Fitting a minibinder to an antirestriction protein

A surface that mixes oily and charged side chains poses a double problem: a binder must cover the hydrophobic patches while compensating the polar groups it strips of water. The target here, an antirestriction protein from an unclassified Duganella, offered such a surface across its helices, strands and loops.

Target sequence: MTTLGQTDANGKLDGGRITSTLLTPAARLQALPRHFGPLFTTVENCVYDTMRHLCAAYRGDFWDFYELSNGGFYMVPTGTDHYRLFCPGNGYEGTLSAEATGLAVCAMAYSQLSFWPDGGRIAEDYYRLRDYIATHAAVRQLYDVLD

Starting binder, 69 residues: KTALGPLELYAEGESKTNQKVADFLNGVVDRVKSGEKLKSADKLIKGLAKHTGDVSSDIKIIFKELVKQ

Predicted complex (target, then binder):
């Protein structure tokens, strides 16, 4: 059993284990307003716009919502198991799982919006998401996308 | 109705950045408040999609709940 604050031999999981929970249809209706306040529709739309820019095949999907045990939040597209992304800004091109795609897209969206007026709540969620990414099995790919 | 409150929050949020979406959502709110029985979540979703590239997944849930009444 790994306790909070321990690392494995490779330095992963420093700061403890952050868990992710899929939200039910009822619980998810409160999540975006709770995390982002008045900007919650802007955050959701920015996530979708970011996905559309990075994935040429994306035509809109239903997205699952997840809460992180550290208080963070992210969304995952459910249209397929993997997505081909191209990031013009850093030249990244590759294929990620749906969850890794959601993490990357949300991190990009939160980062952009954190500079807006009243963006402090978005910045808080960005750092919580970043802490989860740092412990994720796909951390290498995620850092390549986000570089 | 329990799904109406969340829809009103979406309409308020969208009024800051996409007034056509906000107007569509407020139109649905008004129809429900007047006692109209909504018949098809799919038609509502298609109508909203005319004004946005992606329809919110939560709005899809809300429309389905409102049609159930």

Nothing was tested at the bench, and all structures and effects on binding were computed. Each round mutated the running best, initially the starting design.

Round 1 changed Ser57 to Gln in binder helix 4. The serine had rested against target Phe62 and hydrogen-bonded to Tyr48 and the Trp63 backbone. The binder bearing this mutation was predicted to engage the target far less tightly than the running best. No reliable bound arrangement emerged. Glutamine was probably too long for a space where serine's short hydroxyl reached the target backbone.

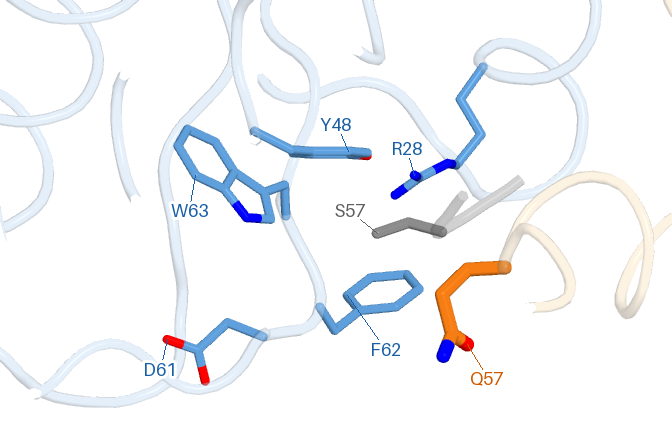
Ser57 to Gln near target Tyr48, Phe62 and Trp63, with the old side chain gray, the new one orange and target residues blue. Only one of the repeated predictions is pictured each time, with dashes for its possible hydrogen bonds; a bond that most other predictions lack is treated as absent in the text.

Round 2 changed Gly13 to Lys in helix 1, where the binder backbone had hydrogen-bonded to target Thr41. Had it been adopted, the target would have been held far more weakly, by prediction. Lysine lay against target Pro38, Phe40 and Thr41, and the bond disappeared. A long, charged side chain likely crowded a close approach that glycine allowed.

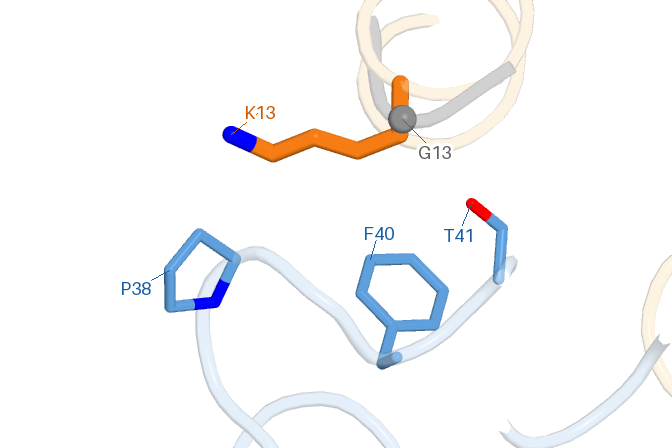
Gly13 to Lys beside target Pro38, Phe40 and Thr41.

Round 3 changed Ser56 to Glu, replacing a binder loop residue that had hydrogen-bonded to target Glu44. With glutamate in place, computed binding fell steeply. It lay against target Tyr48, Gly60 and Asp61, while binder Glu14, Gly53 and Asp54 each lost contacts. Putting a negative charge where a hydroxyl had served an acidic partner plausibly disturbed the surrounding interface.

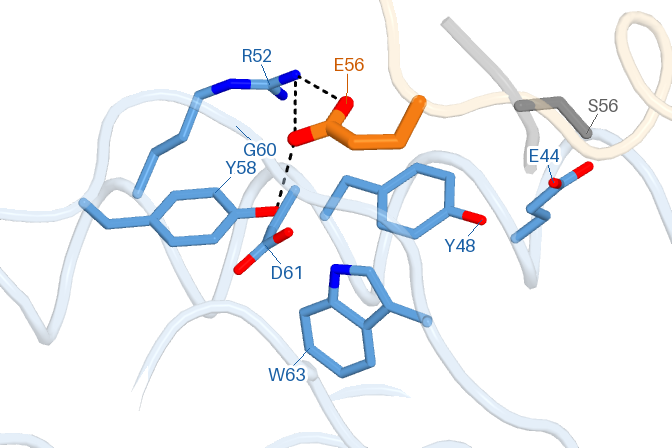
Ser56 to Glu among target Glu44, Tyr48, Gly60 and Asp61.

Round 4 changed Ile61 to Ser in helix 4. Isoleucine had nestled against target Arg28, Leu29 and Phe62. This mutation within the binding region strongly disfavored modelled binding. The complex could not be placed with confidence, presumably because a small polar residue left this largely hydrophobic patch unfilled.

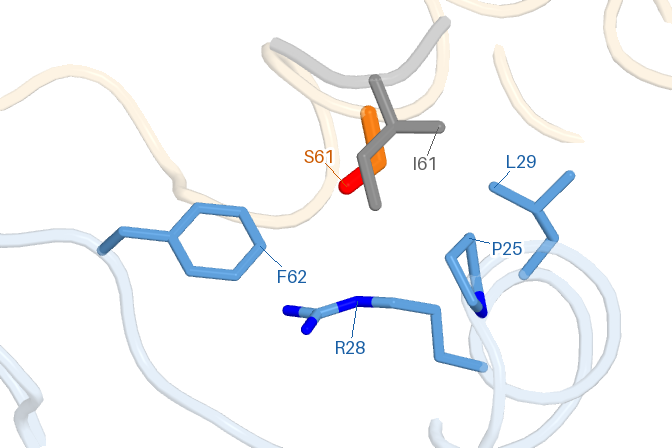
Ile61 to Ser facing target Arg28, Leu29 and Phe62.

Round 5 changed Gly53 to Lys in the binder loop, whose backbone had hydrogen-bonded to target Arg52. This variant was a stronger predicted binder and became the running best. Lysine lay along Arg52 in place of that bond, while binder Asp54 lost its hydrogen bond to target Tyr58 and sat near the like-charged Asp49. Since lysine and arginine are both positive, the gain may have come from the hydrocarbon part of the side chain.

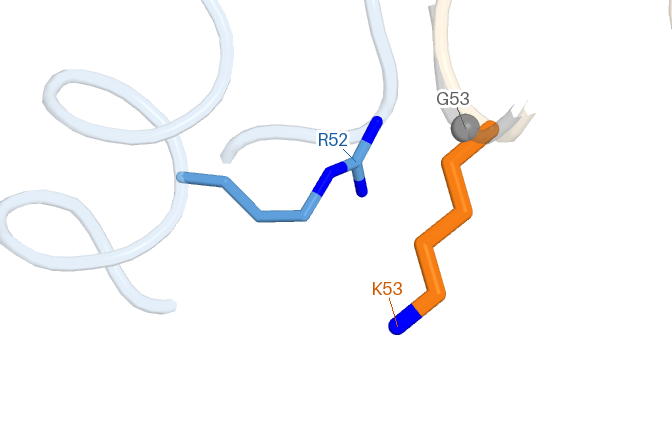
Gly53 to Lys beside target Arg52.

Round 6 changed Lys60 to Met in helix 4, where lysine had only grazed target Asp61 and Phe62. The binder bearing methionine was expected to engage the target about as tightly as the running best, and was not kept. Methionine merely brushed Phe62, suggesting a position too peripheral to matter much.

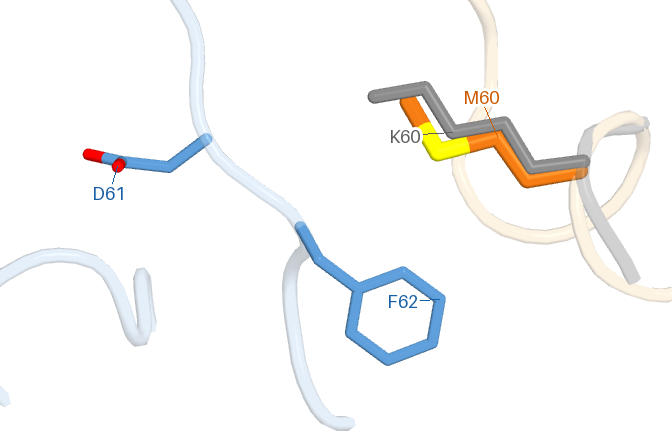
Lys60 to Met near target Asp61 and Phe62.

Round 7 changed binder Asp54 to Asn. Aspartate had leaned on target Tyr48 and formed a salt bridge with Arg52, close to the negative Asp49. Had asparagine been adopted, the predicted hold would have been about equally tight, so aspartate stayed. The amide kept the Tyr48 contact and hydrogen-bonded to both Asp49 and Arg52. Relief from repulsion perhaps offset the lost salt bridge.

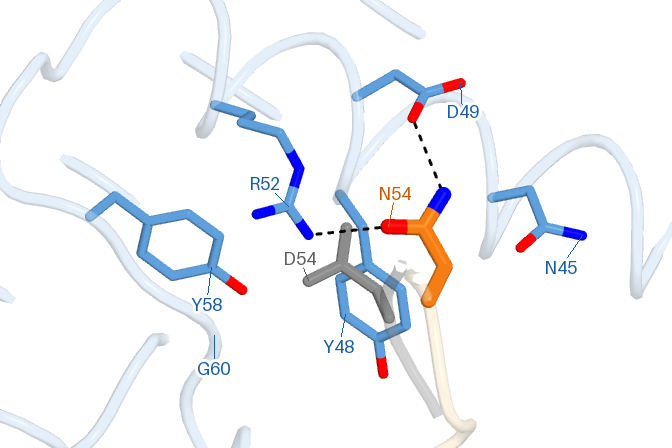
Asp54 to Asn among target Tyr48, Asp49 and Arg52.

Round 8 changed Asp54 to Ser, replacing the same partner of target Tyr48 and Arg52. With serine in place, computed binding fell. Serine still touched Tyr48 and hydrogen-bonded to Arg52, but apparently offered neither aspartate's salt bridge nor asparagine's compensating bond to Asp49.

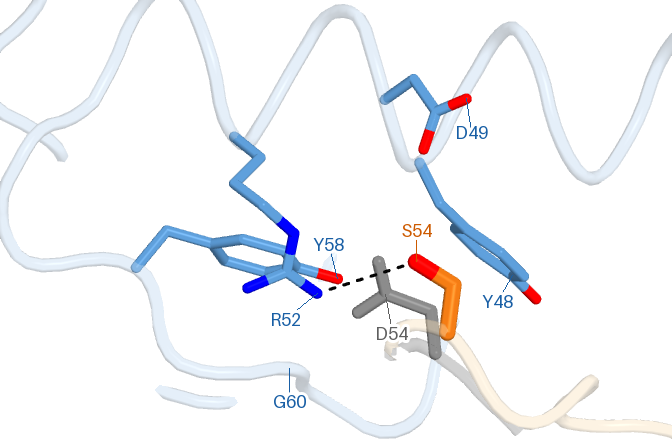
Asp54 to Ser near target Tyr48, Asp49 and Arg52.

Round 9 changed Pro6 to Ile and Tyr10 to Phe in helix 1. Proline had touched target Leu29, while tyrosine had covered Phe40 and Thr41 and hydrogen-bonded to Glu44. The pair favored modelled binding, and both were carried forward. The new residues kept the packing partners, although the Glu44 bond and binder Gly13's bond to Thr41 were lost. Isoleucine may have suited the helix or Leu29 better, but neither mutation was tried alone.

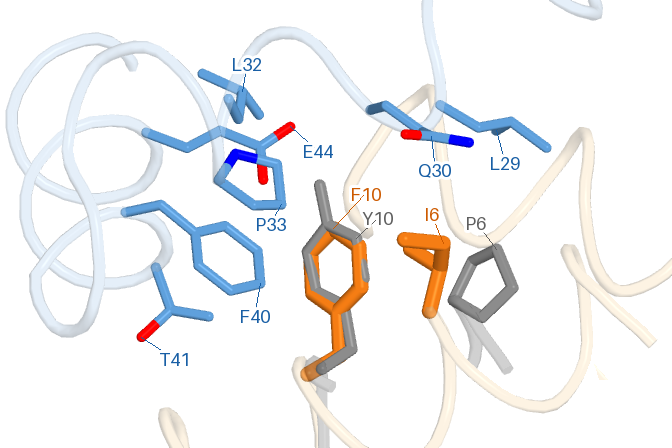
Pro6 to Ile and Tyr10 to Phe against target Leu29, Phe40, Thr41 and Glu44.

Round 10 changed binder Gly13 to Pro and Ile62 to Val. Glycine had by then only skimmed target Thr41, and isoleucine had rested on Leu29. This variant was a much weaker predicted binder than the running best. Proline found no lasting partner, valine scarcely reached Leu29, and binder Glu14 lost its bond to target Asn45, although new backbone bonds formed elsewhere. A distorted helix, thinner packing or both could have been responsible.

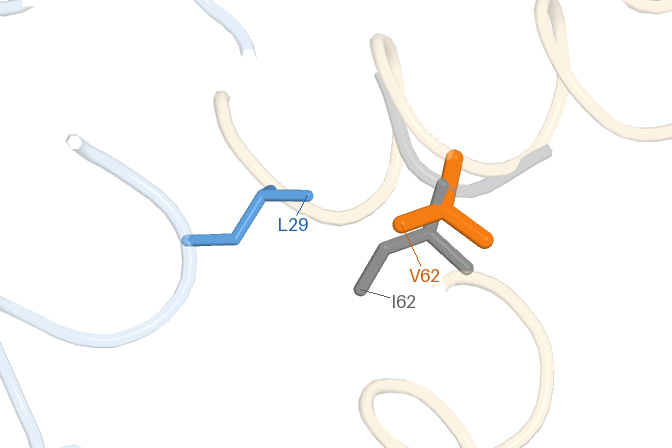
Ile62 to Val beside target Leu29.

Round 11 changed binder Phe10 to Thr, Glu14 to Gln, Ser57 to Ile and Asp58 to Met. Phe10 had covered target Phe40 and Thr41, and Glu14 had bonded to Asn45. Ser57 had met Tyr48, Phe62 and Trp63, while Asp58 had paired with Arg28 and touched Leu29 and Phe65. The binder bearing all four was predicted to engage the target far less tightly. No dependable complex emerged. Blame could not be apportioned, although enlarging Ser57 echoed round 1.

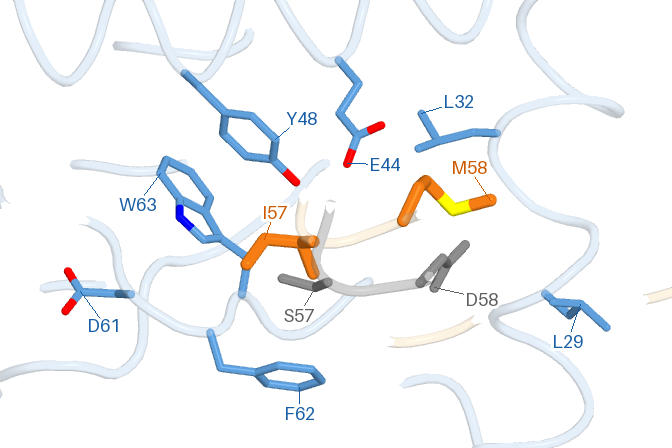
Ser57 to Ile and Asp58 to Met near target Leu29, Tyr48, Phe62 and Trp63.

Round 12 changed binder Asp54 to Glu and Ile61 to Glu. Aspartate had engaged target Tyr48 and Arg52, and isoleucine had contacted Pro25, Arg28, Leu29 and Phe62. Had both been adopted, the modelled hold would have been far weaker. Glu54 kept the salt bridge and bonded to target Tyr58 and the Asp61 backbone, but Glu61 retained only Phe62, and binder Lys53 left Arg52. Given round 4, lost hydrophobic packing at position 61 was the likelier cause.

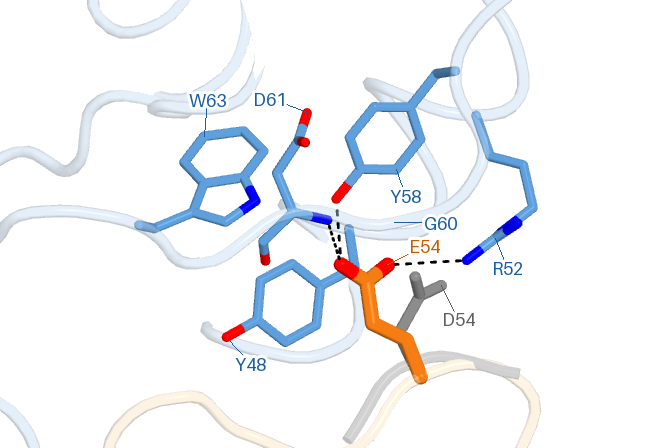
Asp54 to Glu among target Tyr48, Arg52, Tyr58 and Asp61.

Round 13 changed binder Ile6 to Val and Phe10 to Met. Isoleucine had touched target Leu29, and phenylalanine Phe40 and Thr41. With both in place, computed binding stayed about level, and neither was retained. Each kept its partners, while binder Thr2 gained contact with target Gln30 and Ser57 a backbone bond to Glu44. These positions seemed to accept several hydrophobic shapes.

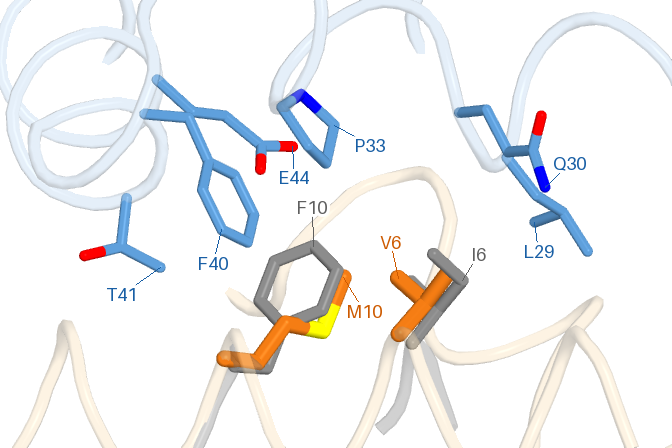
Ile6 to Val and Phe10 to Met against target Leu29, Phe40 and Thr41.

Round 14 changed binder Thr2 to Ser, Phe10 to Tyr, Asp58 to Asn and Lys68 to Ala. Thr2 had grazed target Gln30, Phe10 had covered Phe40 and Thr41, Asp58 had formed a salt bridge with Arg28, and Lys68 had no persistent partner. Together the mutations favored predicted binding, giving a new running best. Tyr10 restored the Glu44 bond, and Asn58 hydrogen-bonded to both the side chain and backbone of Arg28 while still touching Leu29 and Phe65. Ile6 also reached Gln30, whereas Ser2 and Ala68 made no steady contact. The added hydrogen bonds plausibly helped, but no mutation was isolated.

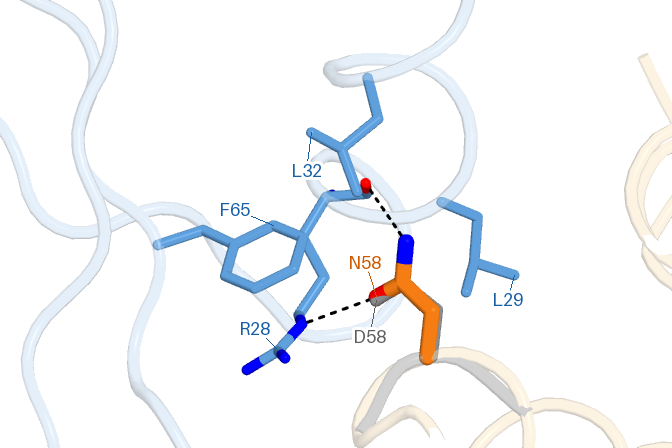
Asp58 to Asn beside target Arg28, Leu29 and Phe65.

Round 15 changed binder Ile6 to Met and Lys53 to Leu. Isoleucine had touched target Leu29 and Gln30, and lysine Arg52. This variant was much like the running best in predicted binding and was set aside. Met6 additionally reached target Pro33, but binder Leu9 lost that contact. Leu53 lay on Arg52 and bonded to it through its backbone, consistent with packing mattering more than charge there.

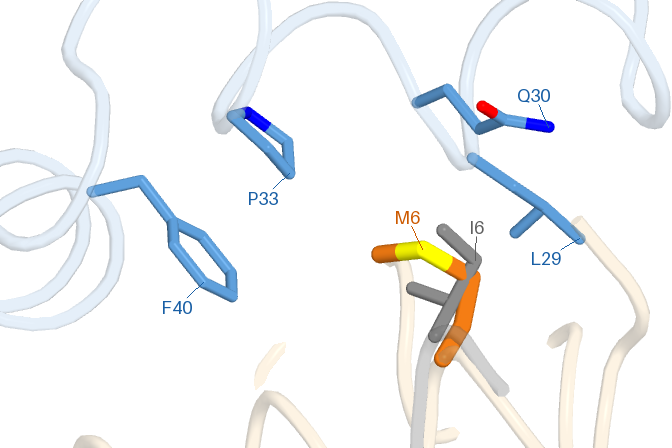
Ile6 to Met near target Leu29, Gln30 and Pro33.

Round 16 changed Ala3 to Tyr in helix 1, where alanine had hardly reached target Leu29. The binder bearing tyrosine was expected to engage the target about as tightly, so alanine remained. The ring did settle against Leu29, but the added contact brought no evident gain.

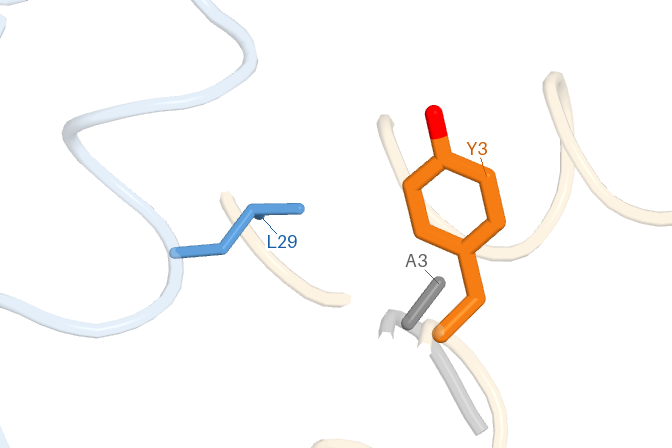
Ala3 to Tyr beside target Leu29.

Round 17 changed binder Lys1 to Met. This terminal lysine had lain against target Gln30 and hydrogen-bonded to it through the backbone. Had methionine been adopted, the computed hold would have been about equally tight, and it was not kept. Only the backbone bond survived, suggesting that the side chain contributed little.

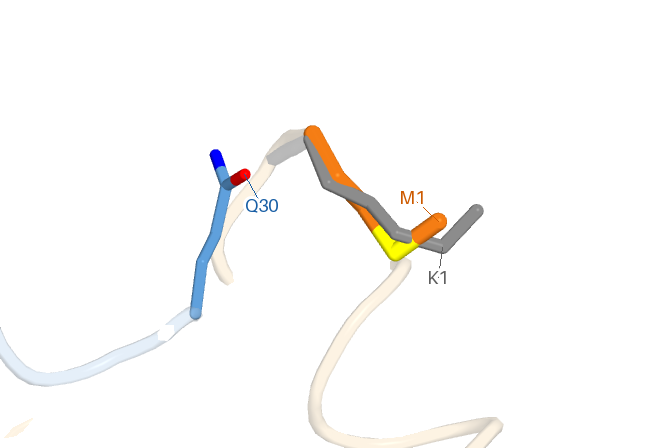
Lys1 to Met beside target Gln30.

The best design overall came from round 14, with a confidently modelled interface and far better predicted binding than the start. It carried Thr2 to Ser, Pro6 to Ile, Gly53 to Lys, Asp58 to Asn and Lys68 to Ala, with Tyr10 restored.

Final binder: KSALGILELYAEGESKTNQKVADFLNGVVDRVKSGEKLKSADKLIKGLAKHTKDVSSNIKIIFKELVAQ

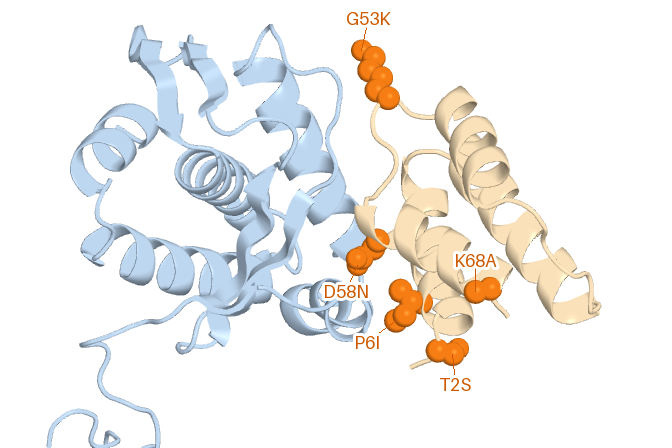
The whole final complex, with the target pale blue, the binder pale orange and side chains that differ from the start as orange spheres.

The predictions favored hydrophobic cover for target Leu29, Phe40 and Phe62, supplied by binder Ile6, Leu9, Ile61 and Ile62 and by a large residue at position 10, where tyrosine also reached Glu44. They favored small residues at the close approaches: Gly13 beside target Thr41, Ser56 bonding to Glu44, and Ser57 bonding to the Trp63 backbone.

Around the target's arginines, they favored a side chain at binder position 53 that could lie along Arg52, aspartate or asparagine at 54, and, with less certainty, asparagine at 58 facing Arg28. Binder positions 1, 3 and 60 offered little with the substitutions tried. The changes to avoid, by these predictions, were bulk at 13 or 57, a longer acidic residue at 56, serine at 54, and a polar residue at 61.